# Fitting a nanobody to a DUF4783 protein

The surface this nanobody covers is mostly beta strand, with aromatic and aliphatic side chains lying among charged and polar ones. It belongs to the target, a DUF4783 domain-containing protein from Algoriphagus.

Target sequence: MIYLILAAFISLGNPVDEVKVESIDPIVEALDRGSSSELAQYFDSSIQLNLNGKQGSYSSSQAEQVLKEFFRQNPPNSFAVVYSSQKNSRVNSYVGNYQSINRLFKVFLKVNEKDNSIRLYSLEFVAG

Starting binder sequence: EVQLVESGGGLVQAGGSLRLSCVASGIDFDDFFMAWYRQPPGNERDWVATIIGDYTIYADSVKGRFTVSRDNAKNTLYLQMNSLEPEDTATYYCWDHDDDIWGQGTLVTVSS

Folding the sequences together gives this model.
């Protein structure tokens, strides 16, 4: 049972009923694979992106396309969360290390909770 | 209401040091998520450093030269800048990540 849910998250996105999502794990896995299509499943209706200084507000579909190009240019070797912060007893901000072949990006992401789901509304990649 | 006020900028010779201050009001410093950014003249704003609670992280260009610290009793975030170079010339901003609030900025000019 648990294996099928985890495999669906990793391999095929989420065509099945979502588990109550109090966890950022599917977003982390999508980042680790450099999959804009999997990541887009968790976008809020719009998302703020900062891709190494290029900031903007995007619709979910626009953000997917912009991130597809970013991941193509910067394929991940690994992604790991290194810090999270709480606000109002809920973790809503995360810092991660996105290791691409020739560059480390620090990743800052913010989520909110809607209808018992975590939604990504801010995603920043900064070199350094 | 969150308000951020930077100070401490000025003119300094290369190799010198400055300490910037960001006085914050309306922030819970136990859980704060703040950053320093800088904007060189005529250029985009660049990330410098982030502090989240006790966790600090720096841009490669400033690592080893700049240090973020805080004084919770004074609601103040500091940026200690050492071994300054002309490339560090910029207006420096503090930013409250959670509220998306910026300070007014303080200008640092590093002469060669």

Every structure and binding effect described here is computed, not measured. Each candidate adds mutations to the running best binder and replaces it only if predicted to bind better. Residues are numbered sequentially along each chain, not by an antibody scheme, and CDR1, CDR2 and CDR3 are the binder's variable loops.

## D100L

Asp100, in CDR3, has no lasting contact with the target. Does D100L improve binding? Yes, the prediction is an improvement, and the mutation is carried forward.

Leu100 rests against target Gln48, although binder Asp60 stops packing against target Gly128. Leucine probably helps by burying surface at a previously idle position.

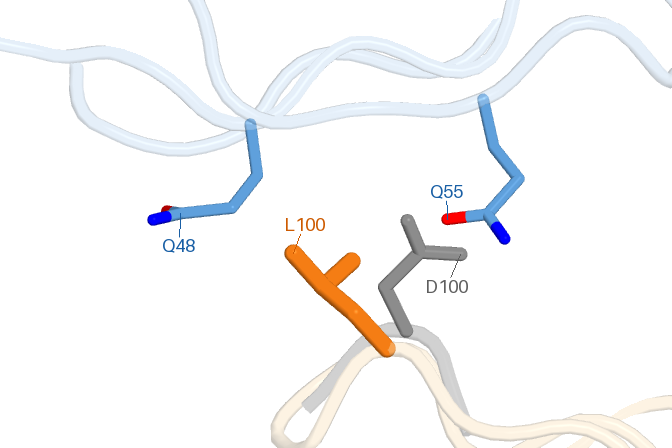
D100L beside target Gln48 and Gln55, with the old binder laid onto the new pose, the old side chain gray, the new one orange and target residues blue. Throughout, dashed lines are the polar contacts of just the one model drawn; a bond that most other predictions lack is treated as absent in the text.

## F33I and W95Y

Phe33 in CDR1 lies against target Phe108 and Lys110, and Trp95 in CDR3 against target Gln55. Should this pair bind worse than the running best? Yes, it is predicted to, and it is dropped.

Ile33 reaches only target Ser93, and Tyr95 finds no steady partner. Both side chains are smaller, so either could be giving up useful packing.

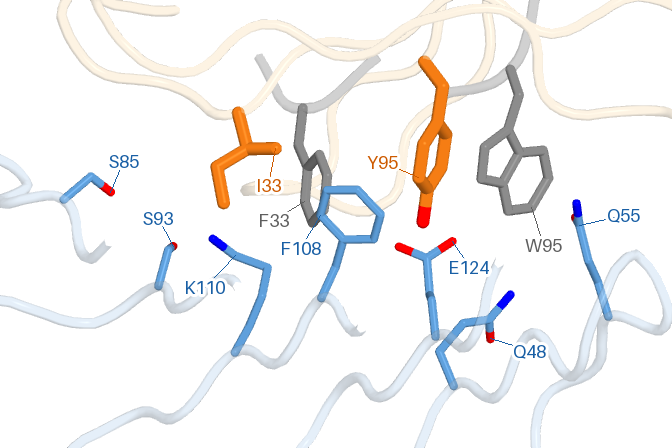
F33I and W95Y near target Gln55, Ser93, Phe108 and Lys110.

## I52L

Ile52, in CDR2, only grazes target Tyr83, Ser93 and Val95. Does I52L compromise binding? No, it strengthens predicted binding and joins the running best.

Leu52 settles against target Tyr83, Ser85 and Ser93, while binder Asp98 gains a salt bridge to target Lys87. Moving the branch one carbon farther from the backbone seems to give a closer fit.

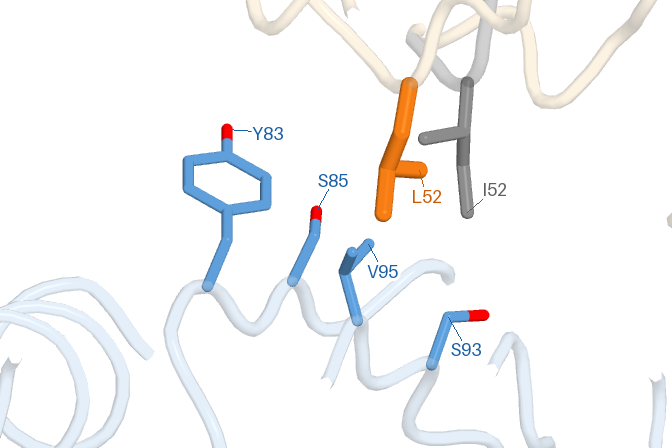
I52L beside target Tyr83, Ser85, Ser93 and Val95.

## L52N and I57L

Leu52 covers target Tyr83, Ser85 and Ser93, and Ile57, also in CDR2, meets target Lys106 and Phe108. Would these mutations make binding stronger? No, it is expected to weaken greatly, so neither stays.

Asn52 hydrogen bonds to both serines, but Leu57 loses target Lys106, and the salt bridge to target Lys87 disappears. The new bonds may not repay those losses, though neither mutation can be blamed alone.

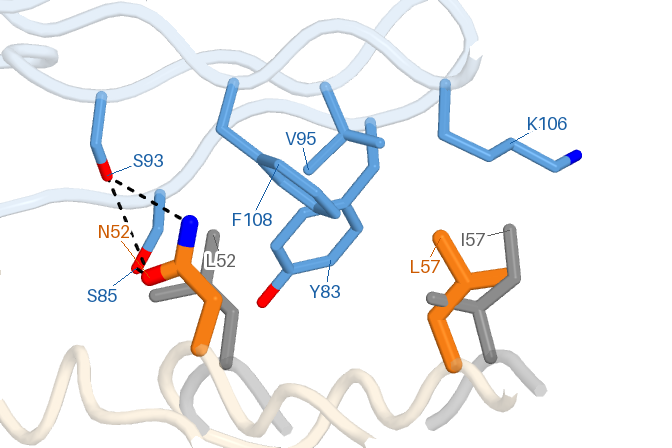
L52N and I57L near target Tyr83, Ser85, Ser93, Lys106 and Phe108.

## F29I and F33Q

In CDR1, Phe29 has no steady target contact, while Phe33 touches target Ser93, Phe108 and Lys110. Is this candidate an improvement? No, it is a predicted regression and is set aside.

Ile29 remains uninvolved. Gln33 hydrogen bonds to target Lys110 but leaves Phe108, suggesting that a polar bond does not replace ring packing.

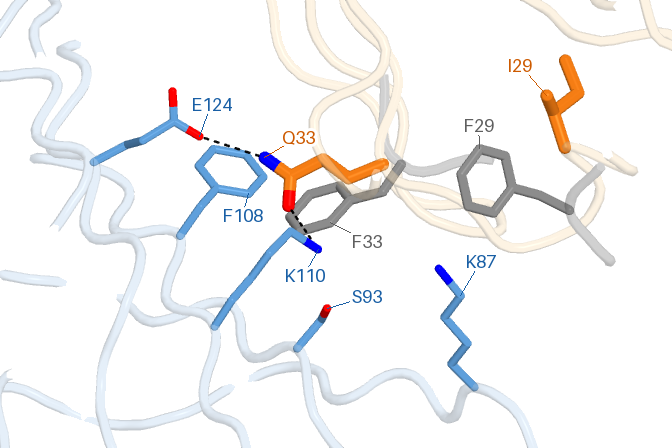
F33Q and F29I near target Lys87, Ser93, Phe108 and Lys110.

## F33Q and A59Y

Phe33 has those same partners, and Ala59 in CDR2 just brushes target Gly128. Should we expect worse binding from this pair? Yes, it is computed to be worse, and the running best stands.

The binder shifts, with Tyr59 against target Ala127. Gln33 again misses target Phe108, which makes it a likely cause, although it is never tested alone.

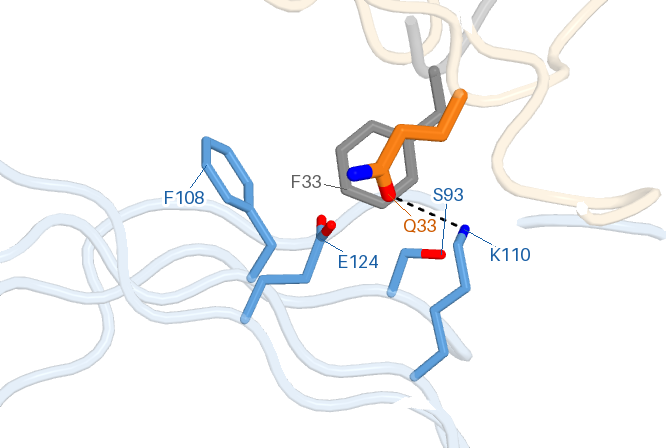
F33Q beside target Ser93, Phe108, Lys110 and Glu124.

## T50V and Y55V

In CDR2, Thr50 sits against target Phe108, and Tyr55 against target Tyr83 and Val95. Do two valines compromise binding? Yes, severely in the prediction, and both are discarded.

No reliable pose emerges, so contacts cannot explain the result. Losing either the tyrosine ring or the threonine hydroxyl could matter.

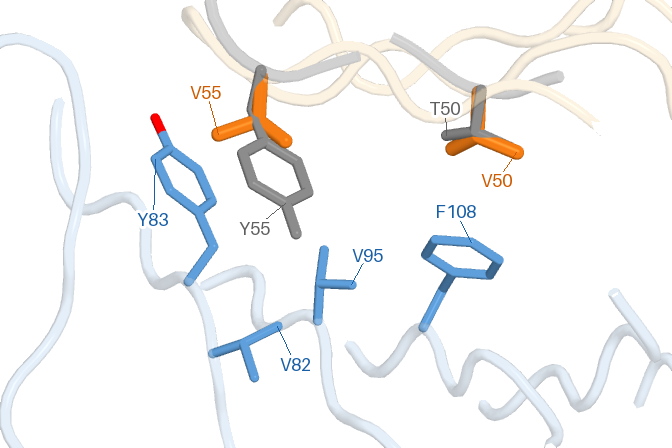
Y55V and T50V near target Val82, Tyr83, Val95 and Phe108.

## F29I and H97S

Phe29 has no regular partner, whereas His97 in CDR3 touches target Phe108, hydrogen bonds to Glu124 and makes a backbone hydrogen bond with Lys110. Would binding get stronger with both replaced? No, modelled binding weakens, and the candidate is dropped.

Ser97 retains only target Lys110 as a partner. The salt bridge to target Lys87 passes from binder Asp98 to Asp30. The missing bond to target Glu124 may matter, as may changing Phe29 within its loop.

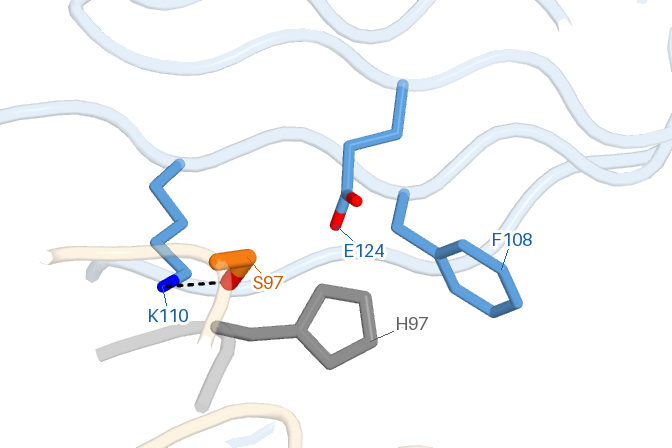
H97S beside target Phe108, Lys110 and Glu124.

## L52N and L100I

Leu52 lies on target Tyr83, Ser85 and Ser93, and Leu100 on target Gln48. Does replacing both improve binding? No, a large regression is predicted, and the leucines stay.

The binder cannot be placed with confidence, which leaves the cause unresolved.

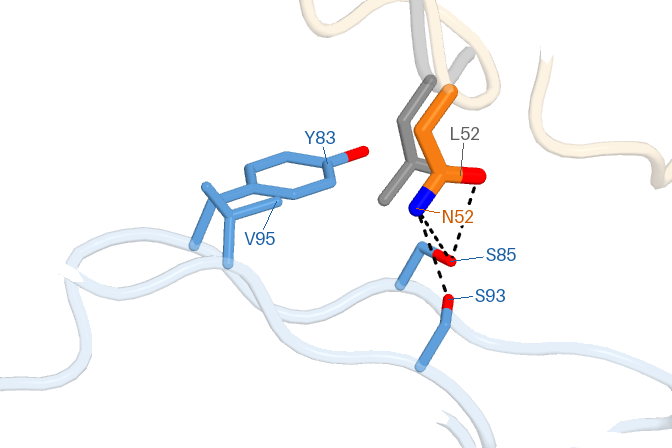
L52N beside target Tyr83, Ser85, Ser93 and Val95.

## F33H

Phe33 contacts target Ser93, Phe108 and Lys110. Should histidine here bind worse than the running best? Yes, it is predicted to, so this candidate is not kept.

His33 holds target Phe108 and hydrogen bonds to Lys110, but loses Ser93. Binder His97 also loses its backbone bond with that lysine, so the new interaction may come at a neighbour's expense.

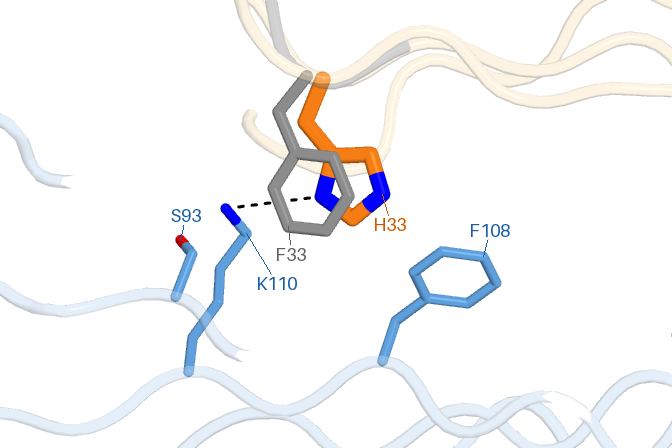
F33H beside target Ser93, Phe108 and Lys110.

## W95T

Trp95 leans on target Gln55. Does W95T compromise binding? Yes, computed binding falls sharply, and tryptophan stays.

Thr95 makes no lasting contact, and hydrogen bonds vanish from binder Tyr37 to target Asn50 and from binder Trp102 to target Gln55. The large ring probably supports the surrounding interface too.

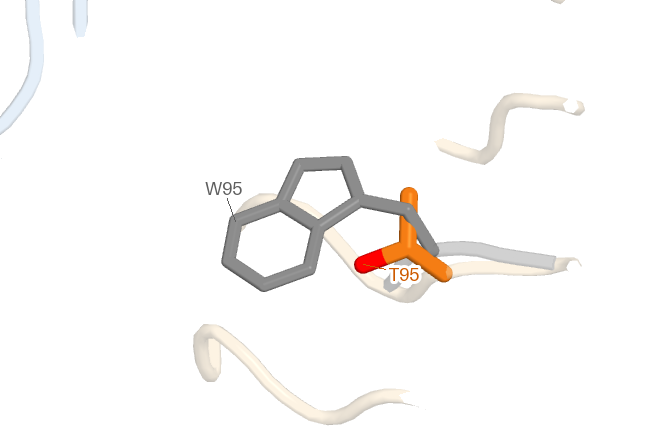
W95T, with the old binder laid onto the new pose.

## L52W and W95T

Leu52 meets target Tyr83, Ser85 and Ser93, while Trp95 meets target Gln55. Would this pair strengthen binding? No, it is expected to weaken it greatly, and is rejected.

There is no trustworthy pose to inspect. W95T alone could account for the loss, so we learn little about Trp52.

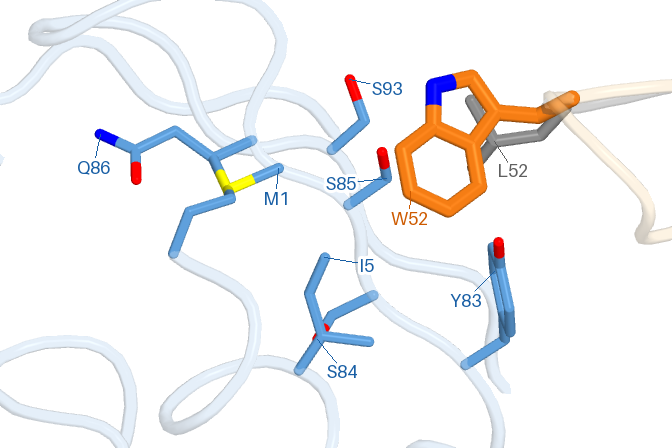
L52W near target Tyr83, Ser85 and Ser93, with the candidate laid onto the earlier design's pose.

## I57F and W95T

Ile57 touches target Lys106 and Phe108, and Trp95 touches target Gln55. Is this combination an improvement? No, it is a large predicted regression, and the running best is unchanged.

The pose is again uncertain. Phe57 evidently fails to rescue W95T, but its own effect is unknown.

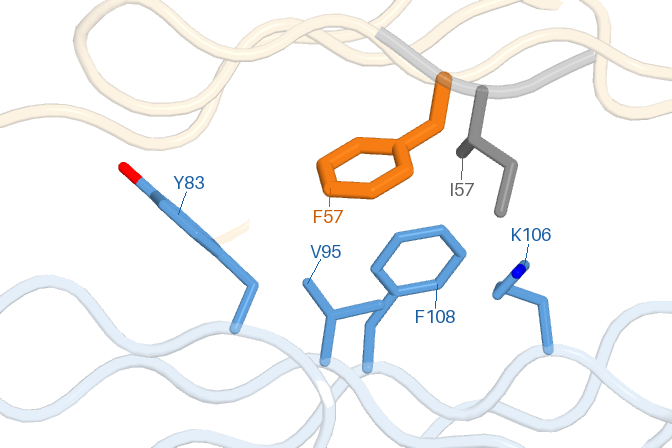
I57F beside target Tyr83, Val95, Lys106 and Phe108.

## F33K

The Phe33 ring sits among target Ser93, Phe108 and Lys110. Should lysine make binding worse? Yes, far worse in the prediction, so it is discarded.

No dependable pose results. Plausibly, lysine both sacrifices ring packing and brings a repelling positive charge toward target Lys110.

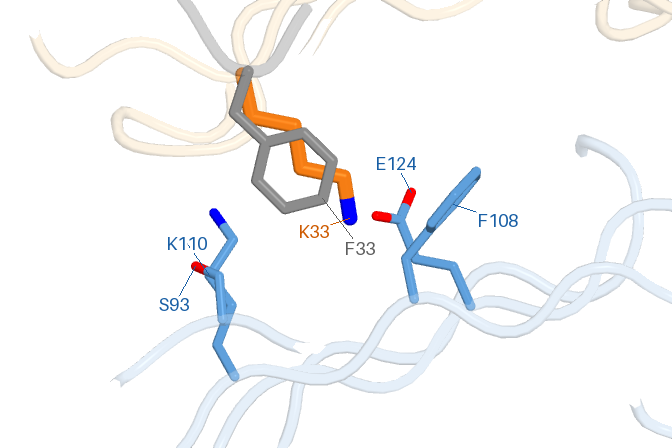
F33K beside target Ser93, Phe108, Lys110 and Glu124.

## H97T

His97 rests on target Phe108 and bonds with Lys110 and Glu124. Does H97T compromise binding? Yes, predicted binding suffers, and threonine is not adopted.

Thr97 keeps the backbone bond with target Lys110, but leaves Phe108 and touches Glu124 without hydrogen bonding. Covering a carboxylate without offering it a bond may be the cost.

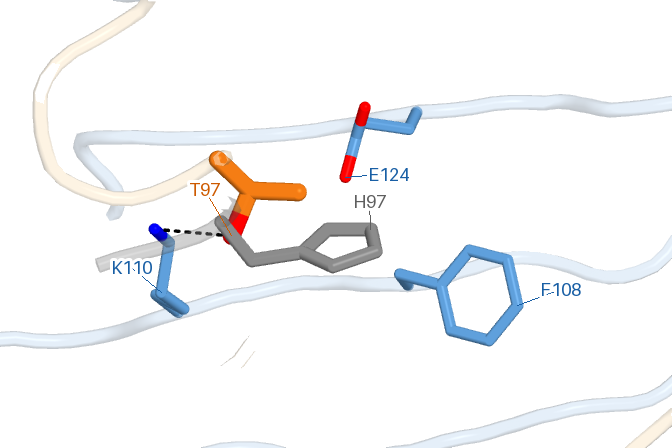
H97T beside target Phe108, Lys110 and Glu124.

## I57V and H97S

Ile57 contacts target Lys106 and Phe108, and His97 engages target Phe108, Lys110 and Glu124. Would shrinking both make binding stronger? Yes, it is predicted to, and this becomes the running best.

Val57 keeps both partners, Ser97 hydrogen bonds to target Lys110 and Glu124, and binder Phe32 gains contact with target Lys87. The Glu124 bond, absent when H97S accompanies F29I, may explain the difference, but neither mutation is isolated.

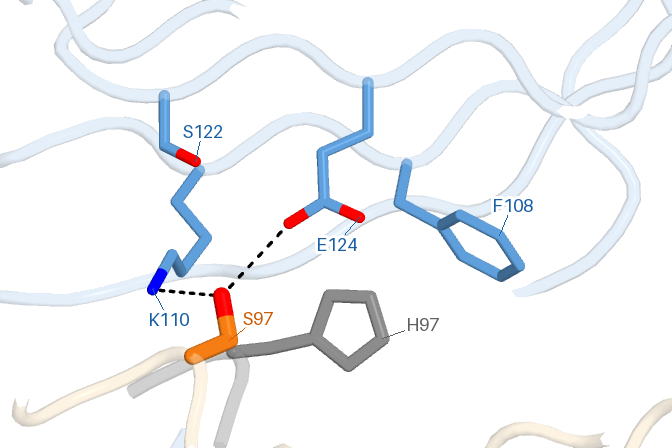
H97S beside target Phe108, Lys110, Ser122 and Glu124.

## F33H and Y58A

Phe33 now touches target Phe108 and Lys110, while Tyr58 in CDR2 has no steady partner. Does this pair improve binding? Yes, an improvement is predicted, and both are carried forward.

His33 preserves the packing and hydrogen bonds to target Lys110. Ala58 stays uninvolved, but binder Asp54 and Tyr55 gain hydrogen bonds with target Tyr83 and Lys106, respectively. Since F33H alone hurts the earlier design, histidine may suit Ser97 better as a neighbour, or Y58A may let CDR2 resettle.

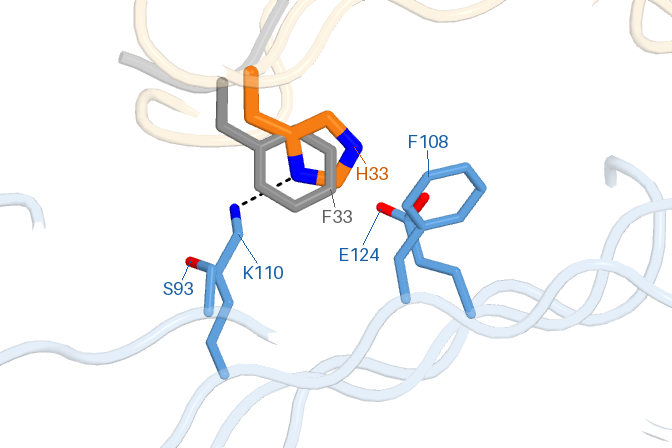
F33H beside target Ser93, Phe108, Lys110 and Glu124.

## V57D

Val57 lies against target Lys106. Should aspartate bind worse than the running best? Yes, modelled binding is worse, and valine stays.

Asp57 forms a salt bridge with that lysine, but binder Tyr55 loses its bond to it, and binder Leu52 leaves target Tyr83. The charge pair probably cannot repay those losses and the cost of stripping water from aspartate.

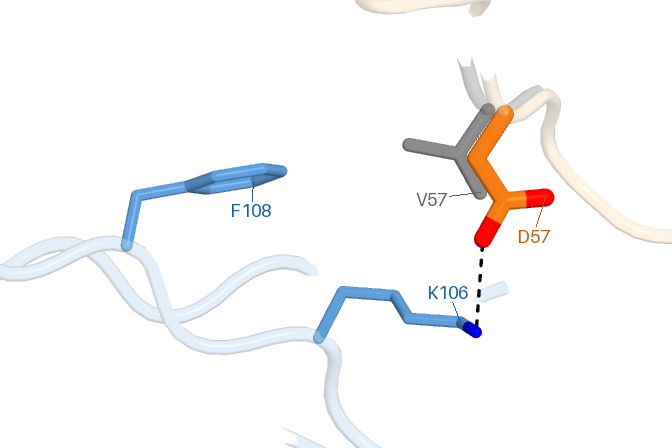
V57D beside target Lys106 and Phe108.

## D31L and L52N

Asp31 in CDR1 has no lasting contact, and Leu52 touches target Tyr83 and Ser93. Do these mutations compromise binding? No, they strengthen predicted binding, and both are kept.

Asn52 hydrogen bonds to target Ser93 and nestles against Val95 and Phe108. Leu31 has no steady partner, yet binder Asp30 gains a salt bridge to target Lys87, while binder Ser97 loses its bonds to target Lys110. Given the earlier losses with L52N, the changed surroundings or D31L may be decisive.

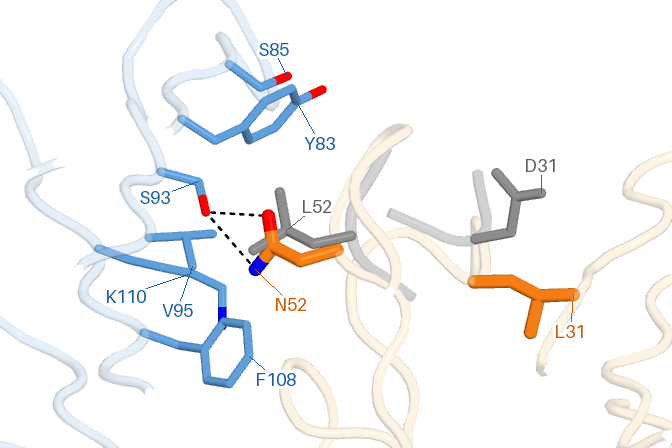
L52N and D31L near target Tyr83, Ser93, Val95 and Phe108.

## D31L, F33H, I52N, I57V, Y58A, H97S and D100L together

That last candidate is the overall best. It is predicted to bind far better than the start, with a confidently modelled interface.

Final binder sequence: EVQLVESGGGLVQAGGSLRLSCVASGIDFDLFHMAWYRQPPGNERDWVATINGDYTVAADSVKGRFTVSRDNAKNTLYLQMNSLEPEDTATYYCWDSDDLIWGQGTLVTVSS

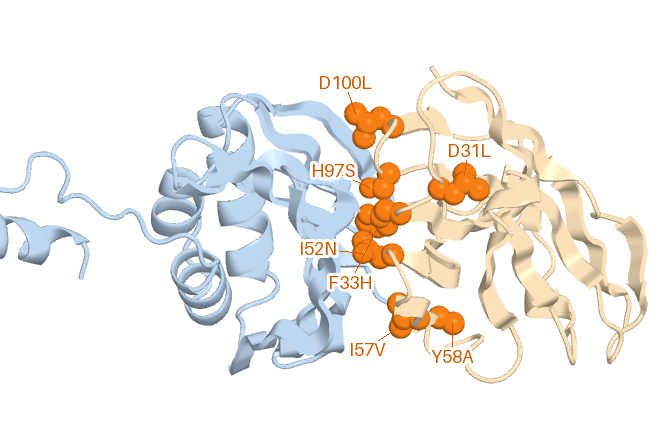
The final complex, with the target pale blue, the binder pale orange and side chains that differ from the start as orange spheres.

So what does this target want? The predictions favor packing around its Phe108 and Tyr83, with polar partners for the nearby charges. On the binder, that means a flat ring at 33 against target Phe108 and Lys110, either phenylalanine or histidine depending on the other mutations. It also means retaining Thr50 and Tyr55, and a modest aliphatic side chain at 57 against target Lys106. At 52, leucine is favored over isoleucine, and asparagine only in the final combination.

In CDR3, the predictions favor bulky Trp95 against target Gln55, leucine at 100 against target Gln48, and a side chain at 97 that hydrogen bonds to target Glu124. Binder Asp30 and Asp98 pair with target Lys87, while framework residues Trp47, Asp60 and Ser61 hold the end of the target chain.

The predictions disfavor shrinking Trp95, removing the ring at 33 (especially for lysine), putting valines at both 50 and 55, and trading the packing at 57 for a salt bridge. Binder positions 33, 52 and 97 are best judged in combination, because the same mutation can appear in both a predicted loss and a predicted gain.